# A nanobody interface with a Cro/CI family regulator

The target was a Cro/CI family transcriptional regulator from Actinomycetes, or possibly one domain of it. Its binding site combined helical surface with neighboring strands and loops, and the binder was a 121-residue nanobody.

Target sequence: MKIQWRLRMAAAQREVWTGTELRRLLAEKAGLELSSASVSALFTKEPSQVKMTTLAALCTALDCSPNDLIEVDTTPVERPVAPPRAVADLPKAASAHGRSMPPL

Starting nanobody: QVQLQESGGGLVQAGGSLRLSCAASGTAFSIILAGWYRQAPGKEREFVAAIDSGGRTIYADSVKGRFTISRDNAKNTVYLQMNSLKPEDTAVYYCAVLVLPGGDGEEEVYWGQGTQVTVSS

Co-folded model of the target and the binder:
């Protein structure tokens, strides 16, 4: 999976530089109350999962789209040369694509 | 505490180039994110470009391909190379940096005082 979390860059585009500012916007514009620690983690970690409702709240708070928050590299992975004949029925491994969405 | 010194602004003819510099100084700190913004008279301040600690960059569509943001970590300086300047690039340009003091304090943003860029036709 080749995905990049771009929240800090998208926030900077909108002059939102700190977790305190983002927390305020989430509460005021999106009605989402997060702790200071939770907001800080959104800025400082590359999450493997995010709730769809949190994603929507971030877009509302920053007046942006999901594409402003997530960058995906869709370059296909090179497959090795298949061994002669022996591949019976391997499921195609998608790129190790856990869905990037967190379980709720 | 961190102090920013902007320089490199001025008057230039359309099609010309300028390089803005934003030098950060102070007690030991790390620049997590730096950006340039601009404000023309009577308009809201708008985003121009930003660069993070890993060197990833983003640009406003209006400057993409003409402006290049970069940083020199040894000098704690952020640059904006502005090529192919147009009269609509005329504005006060502001540097902003997000710093982490000593590596363990709260992140804090600092803004420069602004430098005028004027592009004549």
């Amino acid at each position: 999976m080749k995905i990049q979390w771009r929240l800090r860059m998208a926030a900077a585009q909108r002059e939102v530089w700190t977790g305190t500012e983002l927390r305020r916007l989430l509460a005021e514009k999106a009605g989402l109350e997060l702790s200071s620690a939770s907001v800080s983690a959104l800025f400082t970690k590359e999450p493997s999962q995010v709730k769809m409702t949190t994603l929507a709240a971030l877009c509302t708070a920053l007046d942006c789209s999901p594409n402003d928050l997530i960058e995906v590299d869709t370059t296909p992975v090179e497959r090795p040369v298949a061994p002669p004949r022996a591949v019976a029925d391997l499921p195609k491994a998608a790129s190790a694509h856990g869905r990037s969405m967190p379980p709720l | 505490q961190v102090q920013l010194q902007e320089s490199g602004g001025g008057l230039v003819q359309a099609g010309g180039s300028l390089r803005l510099s934003c030098a950060a100084s102070g007690t030991a700190f790390s620049i997590i994110l730096a950006g340039w913004y601009r404000q023309a008279p009577g308009k809201e301040r708008e985003f121009v470009a930003a660069i993070d600690s890993g060197g990833r960059t983003i640009y406003a569509d209006s400057v993409k391909g003409r402006f290049t943001i970069s940083r020199d970590n040894a000098k704690n300086t952020v640059y904006l190379q502005m090529n192919s300047l147009k009269p609509e690039d005329t504005a006060v340009y502001y540097c902003a940096v997000l710093v982490l003091p000593g590596g363990d304090g709260e992140e804090e943003v600092y803004w420069g005082q602004g430098t005028q860029v004027t592009v004549s036709s």

Numbering runs sequentially along each chain and follows no antibody scheme. The site included target Arg8, Met9, Ala12 and Gln13 on a helix, followed by Glu15 and Trp17 in a loop. At the start, binder Leu33, Tyr37, Ala96, Leu98 and Val109 surrounded target Trp17, while binder Ile32, Phe47 and Ile58 lay along the helix. Salt bridges joined binder Arg45 to target Glu15 and binder Glu107 to target Arg8.

All structures and binding changes described here were predicted by computation, not observed in experiments. Each variant was compared with the parent sequence, meaning the best design up to that point.

## CDR3 and the target's Trp17 loop

The variant Ala50Ser/Ala96Pro/Leu98Tyr was predicted to impair binding. Binder Ala96 and Leu98 had both rested against target Trp17, but the variant could not be placed reliably on the target, leaving its contacts unknown. Proline may have disturbed the strand leading into CDR3, although its effect could not be separated from the others.

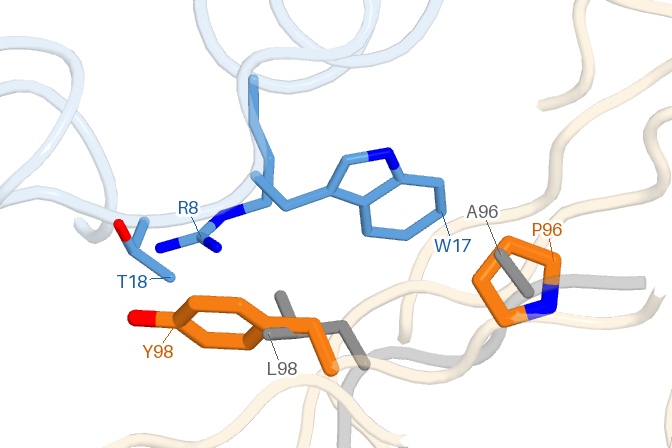
Leu98Tyr and Ala96Pro near target Arg8, Trp17 and Thr18, with old side chains in gray, new ones in orange and target residues in blue. Throughout, dashed lines are the polar contacts of just the one model drawn; the text follows the consensus of the predictions, so the two can differ.

Val97Leu/Leu98Val was predicted to be damaging. Binder position 97 lost its marginal contact with target Trp17, while the shorter Val98 still reached the ring and binder Trp111 joined it there. These contacts did not clearly explain the decline.

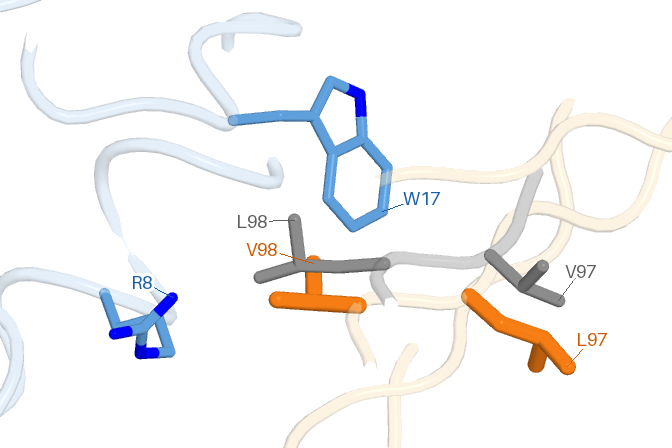
Leu98Val and Val97Leu with target Arg8 and Trp17.

For Leu33Met/Ala34Val/Leu98His, the prediction was impaired binding. Binder Met33 kept its contact with target Arg8 but exchanged Trp17 for Met9, and Val34 had no stable partner. Binder His98 stayed against target Trp17, where a polar ring may have suited less well than leucine. A new hydrogen bond from binder Arg56 to the backbone of target Trp5 did not compensate.

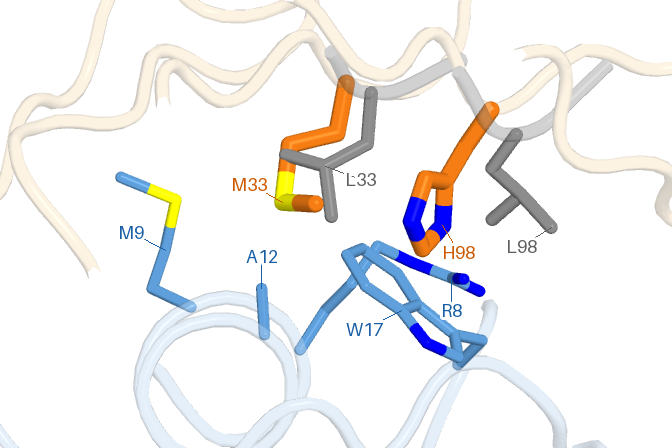
Leu33Met and Leu98His beside target Arg8, Met9, Ala12 and Trp17.

## CDR2 and the target helix

The single substitution Asp52Tyr was predicted to impair binding. Binder Asp52 had only grazed target Met9, whereas tyrosine lay against both Arg8 and Met9. The larger contact came at the cost of a negative charge near target arginines, and the charge may have been worth more.

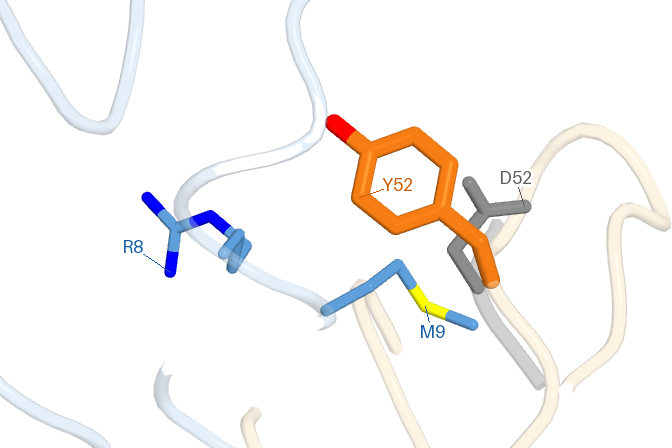
Asp52Tyr beside target Arg8 and Met9.

Gly35Leu/Ile58Trp/Leu98Tyr was predicted to be severely damaging. In the parent sequence, binder Gly35 and Leu98 lay by target Trp17, and binder Ile58 covered target Met9 and Gln13. No dependable binding geometry emerged for the variant. Every substitution added bulk, making crowding a plausible cause.

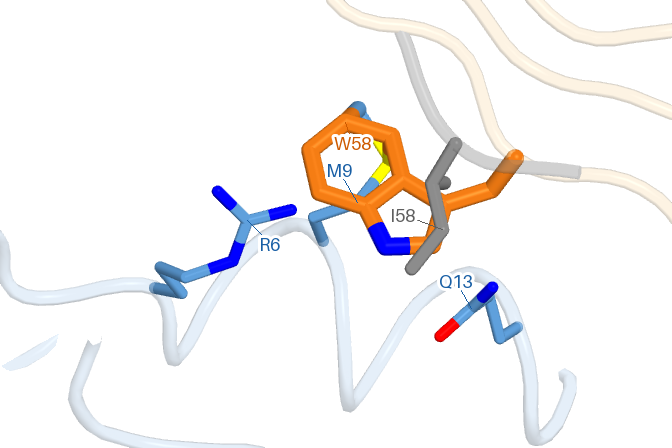
Ile58Trp with target Arg6, Met9 and Gln13.

Gly54Asp was predicted to improve binding, and the variant became the parent sequence. Neither residue at binder position 54 touched the target consistently, so the effect appeared indirect. Target Arg8 switched its salt bridge from binder Glu107 to Asp52, while binder Ile32 gained contact with target Thr44 and binder Phe47 with target Ala12. A more acidic CDR2 may have better complemented this basic part of the site.

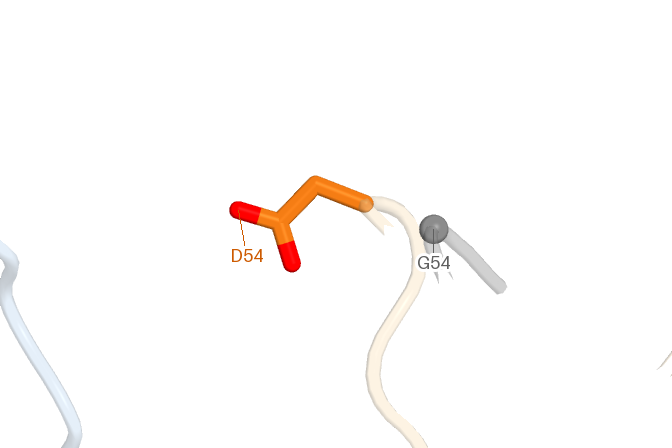
Gly54Asp, with no target residue near enough to be drawn.

Arg56Tyr was predicted to be tolerated, with essentially no change in binding, and was not adopted. Binder Arg56 had leaned on target Gln4; tyrosine instead met target Arg6, Met9 and Glu71, and binder Asp52 gained a salt bridge to that arginine. The broader contact thus brought no evident computed benefit.

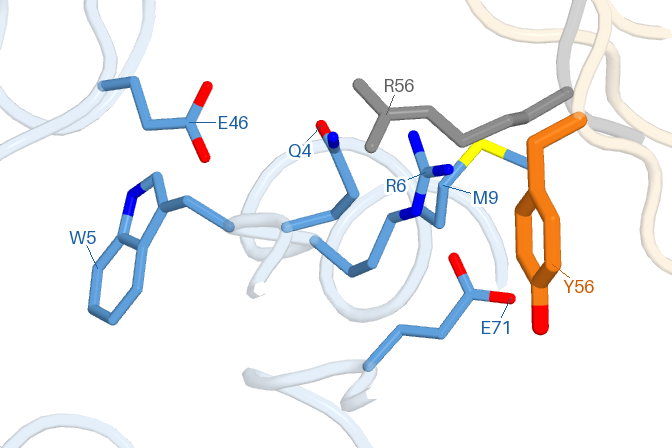
Arg56Tyr among target Gln4, Arg6, Met9 and Glu71.

Thr57Val/Ile58Leu/Val109Ile was predicted to impair binding greatly. Binder positions 57 and 58 kept their partners, and Ile109 retained target Trp17 while losing Thr18. Other losses lay farther away: binder Ile32 left target Thr44, binder Trp111 left target Glu15, and the bridge from binder Asp52 to target Arg8 broke. Modest changes of shape seemed to have been transmitted across the interface.

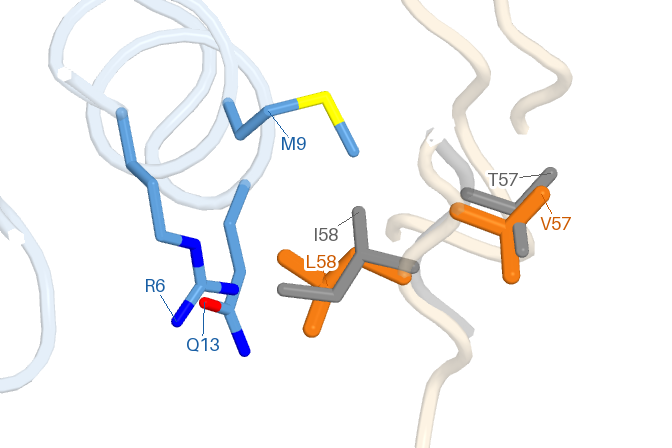
Ile58Leu and Thr57Val near target Arg6, Met9 and Gln13.

## The surfaces around target Trp17 and Met9

The combination Arg56Ala/Ala96Arg/Val109Ala was predicted to be advantageous, and all three substitutions were carried forward. Binder Ala56 gave up target Gln4 and only brushed Arg6 and Met9. Binder Arg96 and Ala109 both contacted target Trp17, although position 109 no longer reached Thr18. Binder Asp52 gained a salt bridge to target Arg6, and binder Glu107 reached target Ser40. Less positive charge in CDR2 or less bulk at position 109 might have contributed, but no substitution could be credited alone.

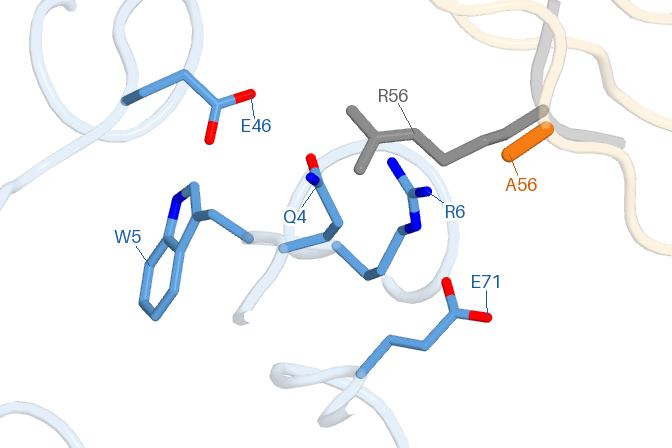
Arg56Ala with target Gln4, Trp5, Arg6, Glu46 and Glu71.

On its own, Gly35Ile was predicted to be highly damaging. Where glycine had scarcely met target Trp17, isoleucine pressed against both Ala12 and Trp17. Binder Phe47 lost target Ala12, and target Arg8 left binder Asp52 for Leu98 and Glu107. A salt bridge that binder Asp54 had by then formed with target Arg6 also disappeared. The absence of a side chain at position 35 probably let the target settle closely against the nanobody.

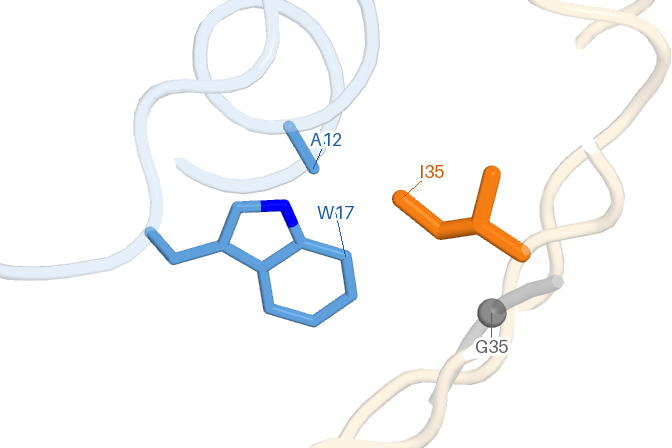
Gly35Ile beside target Ala12 and Trp17.

Ala56Tyr/Ile58Leu was predicted to be neutral, so the parent sequence stood. Binder Tyr56 extended to target Arg6, Met9 and Glu71, binder Leu58 preserved the contacts with target Met9 and Gln13, and binder Ala50 closed on Met9. Leucine appeared to be an adequate replacement for isoleucine in this setting.

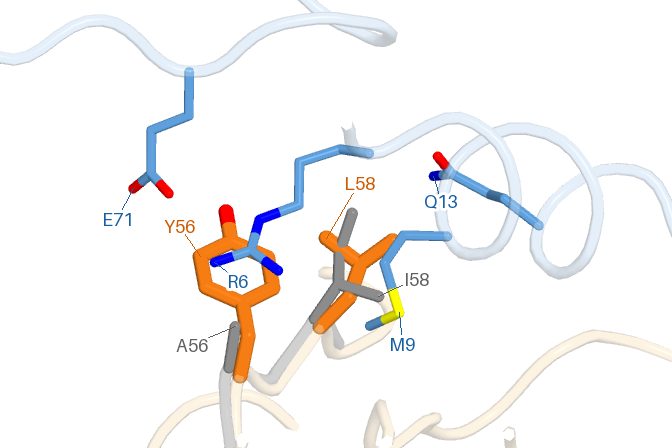
Ala56Tyr and Ile58Leu with target Arg6, Met9, Gln13 and Glu71.

Predicted binding was about unchanged by Ile32Leu/Ala34Gly/Ala56Tyr, which was not retained. Binder Leu32 held target Thr44 but released Arg8, while binder Gly34, like alanine, hardly reached target Trp17. Tyrosine again met target Arg6, Met9 and Glu71. The effects may have been individually small, or they may have cancelled.

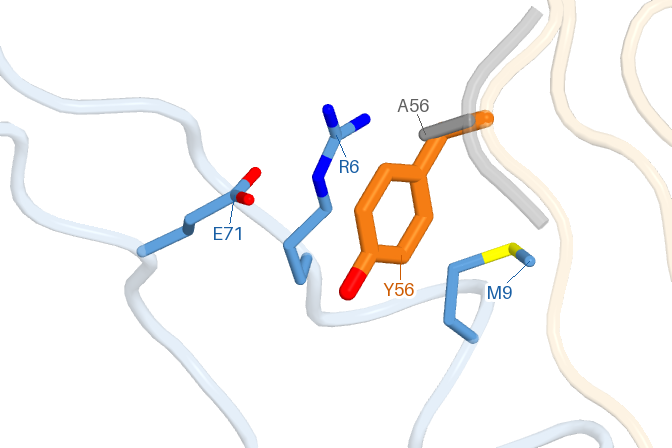
Ala56Tyr beside target Arg6, Met9 and Glu71.

Ile58Leu/Arg96Ala was predicted to be tolerated without gain, and the parent sequence was kept. Binder Leu58 still covered target Met9 and Gln13, and binder Ala96 still touched target Trp17, now joined by binder Trp111. This suggested that the charge and length of Arg96 were dispensable.

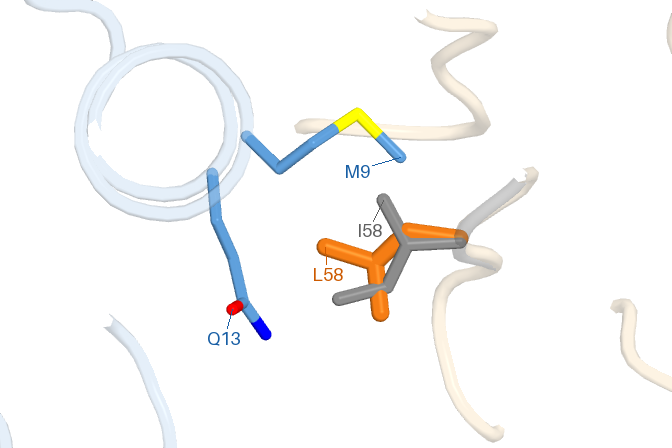
Ile58Leu beside target Met9 and Gln13.

With Ile58Pro/Val97Thr, binding was predicted to be impaired. Binder Pro58 kept target Met9 but lost Gln13, and binder Thr97 remained at the fringe of target Trp17. Binder Asp52 lost its bridge to target Arg6, and binder Ala109 and Trp111 parted from target Trp17 and Glu15, respectively. Proline restricts the backbone and removes an amide hydrogen, which could account for such scattered changes, though threonine may have shared in them.

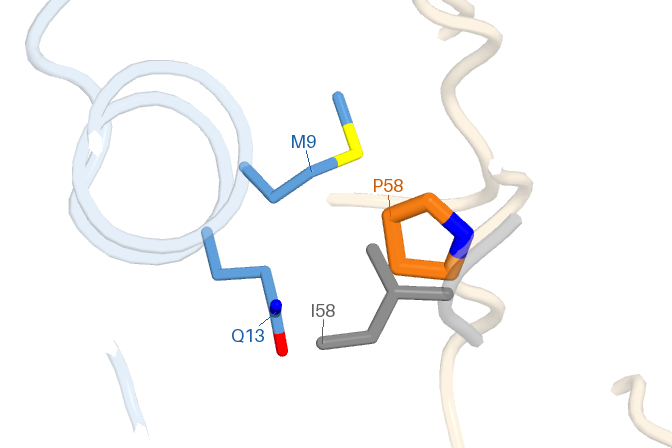
Ile58Pro with target Met9 and Gln13.

Gly35Ser/Arg96Ser/Leu98Phe was predicted to impair binding severely. Binder Ser35 lightly touched target Ala12 and Trp17, Ser96 stayed against that tryptophan, and Phe98 spread across target Arg8, Trp17 and Phe43. The nanobody shifted, moving its Leu33 from target Trp17 to Met9 and its Trp111 from target Glu15 to Trp17. Added volume at positions 35 and 98 may have forced a poorer fit.

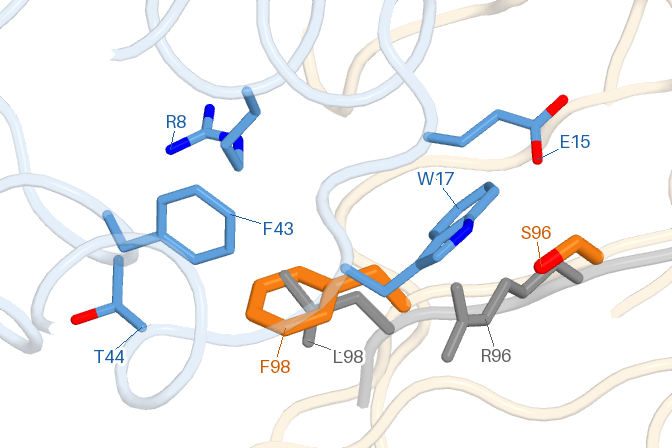
Leu98Phe and Arg96Ser among target Arg8, Glu15, Trp17, Phe43 and Thr44.

## The face opposite target Arg6, Arg8 and Met9

Leu33Ser/Ala56Tyr was predicted to improve binding, and both substitutions entered the parent sequence. Binder Leu33 had lain against target Arg8 and Trp17, whereas serine only skimmed these residues and Met9. Binder Tyr56 covered target Arg6, Met9 and Glu71; binder Ala50 gained target Met9, and binder Ile58 lost target Gln13. Because earlier variants containing Tyr56 had been neutral, the small, polar Ser33 may have made the difference, perhaps by leaving room around target Arg8. It was never tested without the tyrosine.

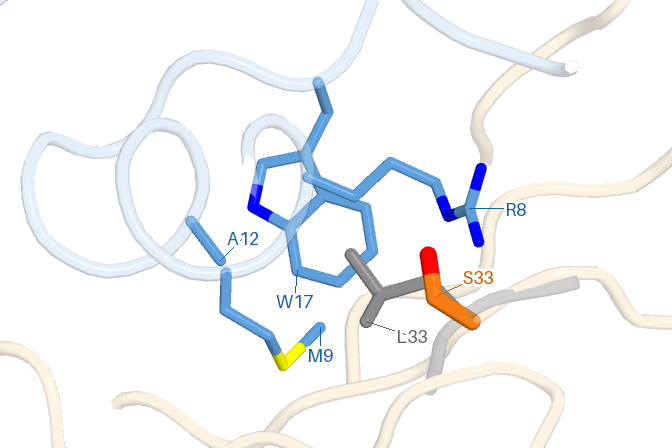
Leu33Ser near target Arg8, Met9, Ala12 and Trp17.

A large impairment of binding was predicted for Ala50Ile/Asp52Ala. Binder Asp52 had bridged target Arg6 and Arg8 and touched Met9, but alanine kept only a glancing contact with Arg8. Binder Ile50 met target Ala12 and Trp17 in place of Met9. The nanobody moved, and its Ile32, Ser53 and Asp54 lost their interactions with the target arginines, which new contacts from binder Ser33 and Phe47 did not offset. Both the lost charge and the added bulk were plausible causes.

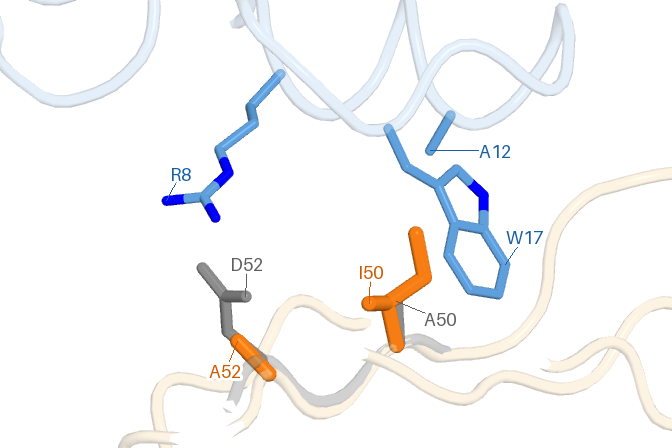
Asp52Ala and Ala50Ile with target Arg8, Ala12 and Trp17, the old binder superimposed on the new pose.

Ala50Ser/Leu98Asp was predicted to be strongly damaging. Binder Leu98 had contacted target Trp17 and Phe43, but aspartate kept only Trp17, and binder position 50 turned from target Met9 to Trp17. Binder Ser53 lost its hydrogen bond to target Arg8, binder Asp54 its bridge to target Arg6, and binder Tyr56 its contact with target Met9. Stripping water from a carboxylate beside an aromatic surface is costly and may have contributed.

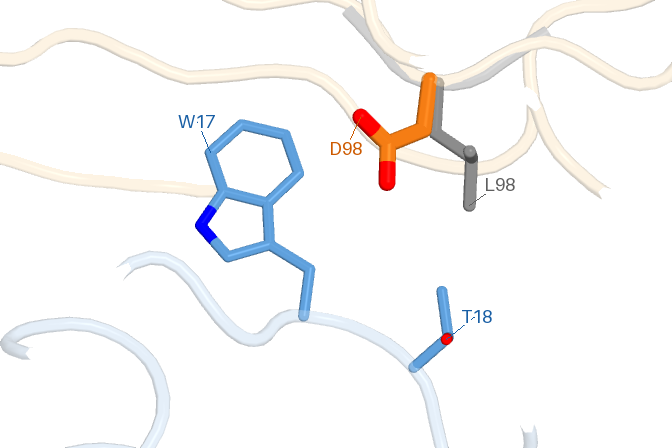
Leu98Asp near target Trp17 and Thr18, the old binder superimposed on the new pose.

## The interface as a whole

The best design carried Leu33Ser/Gly54Asp/Arg56Tyr/Ala96Arg/Val109Ala relative to the starting nanobody. It was predicted to bind far better, and its interface was modelled with confidence.

Final nanobody: QVQLQESGGGLVQAGGSLRLSCAASGTAFSIISAGWYRQAPGKEREFVAAIDSDGYTIYADSVKGRFTISRDNAKNTVYLQMNSLKPEDTAVYYCRVLVLPGGDGEEEAYWGQGTQVTVSS

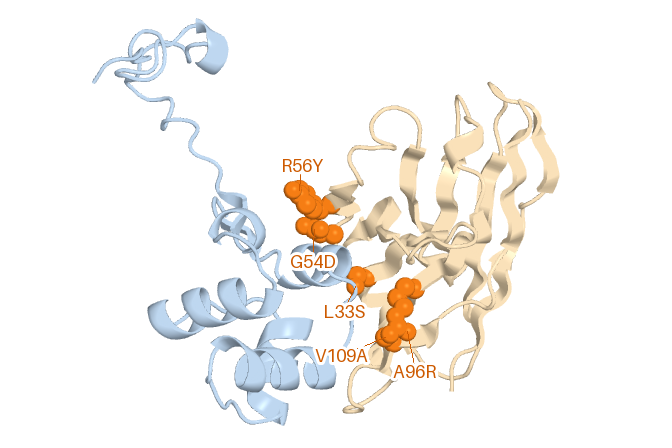
The final complex, with the target in pale blue, the binder in pale orange and side chains that differ from the start as orange spheres.

The predictions favored an acidic CDR2 opposite target Arg6 and Arg8. Binder Asp52 bridged both arginines, Asp54 paired with Arg6, and Ser53 hydrogen-bonded to Arg8. Beside them, target Met9 was covered by a small alanine at binder position 50, an aliphatic isoleucine or leucine at 58, and tyrosine at 56, which was part of a gain only alongside Ser33.

Around target Trp17, the predictions favored open space at binder Gly35 and a medium-sized hydrophobic residue, Leu98, while position 96 accepted alanine or arginine and position 109 was small in the best design. The unaltered framework supplied further support: binder Tyr37 hydrogen-bonded to target Trp17 and the Ala12 backbone, binder Phe47 lay on the helix, and binder Arg45 and Trp111 engaged target Glu15. Binder Ile32 and Glu107 both met target Thr44.

The changes to avoid, according to the predictions, were adding a side chain at binder position 35, removing the acid at 52, replacing Leu98, and placing proline at 58 or 96, although the evidence on Leu98 and proline came only from combined substitutions. Larger side chains often added contacts without improving predicted binding; this site appeared to favor matched charges and enough room for its tryptophan.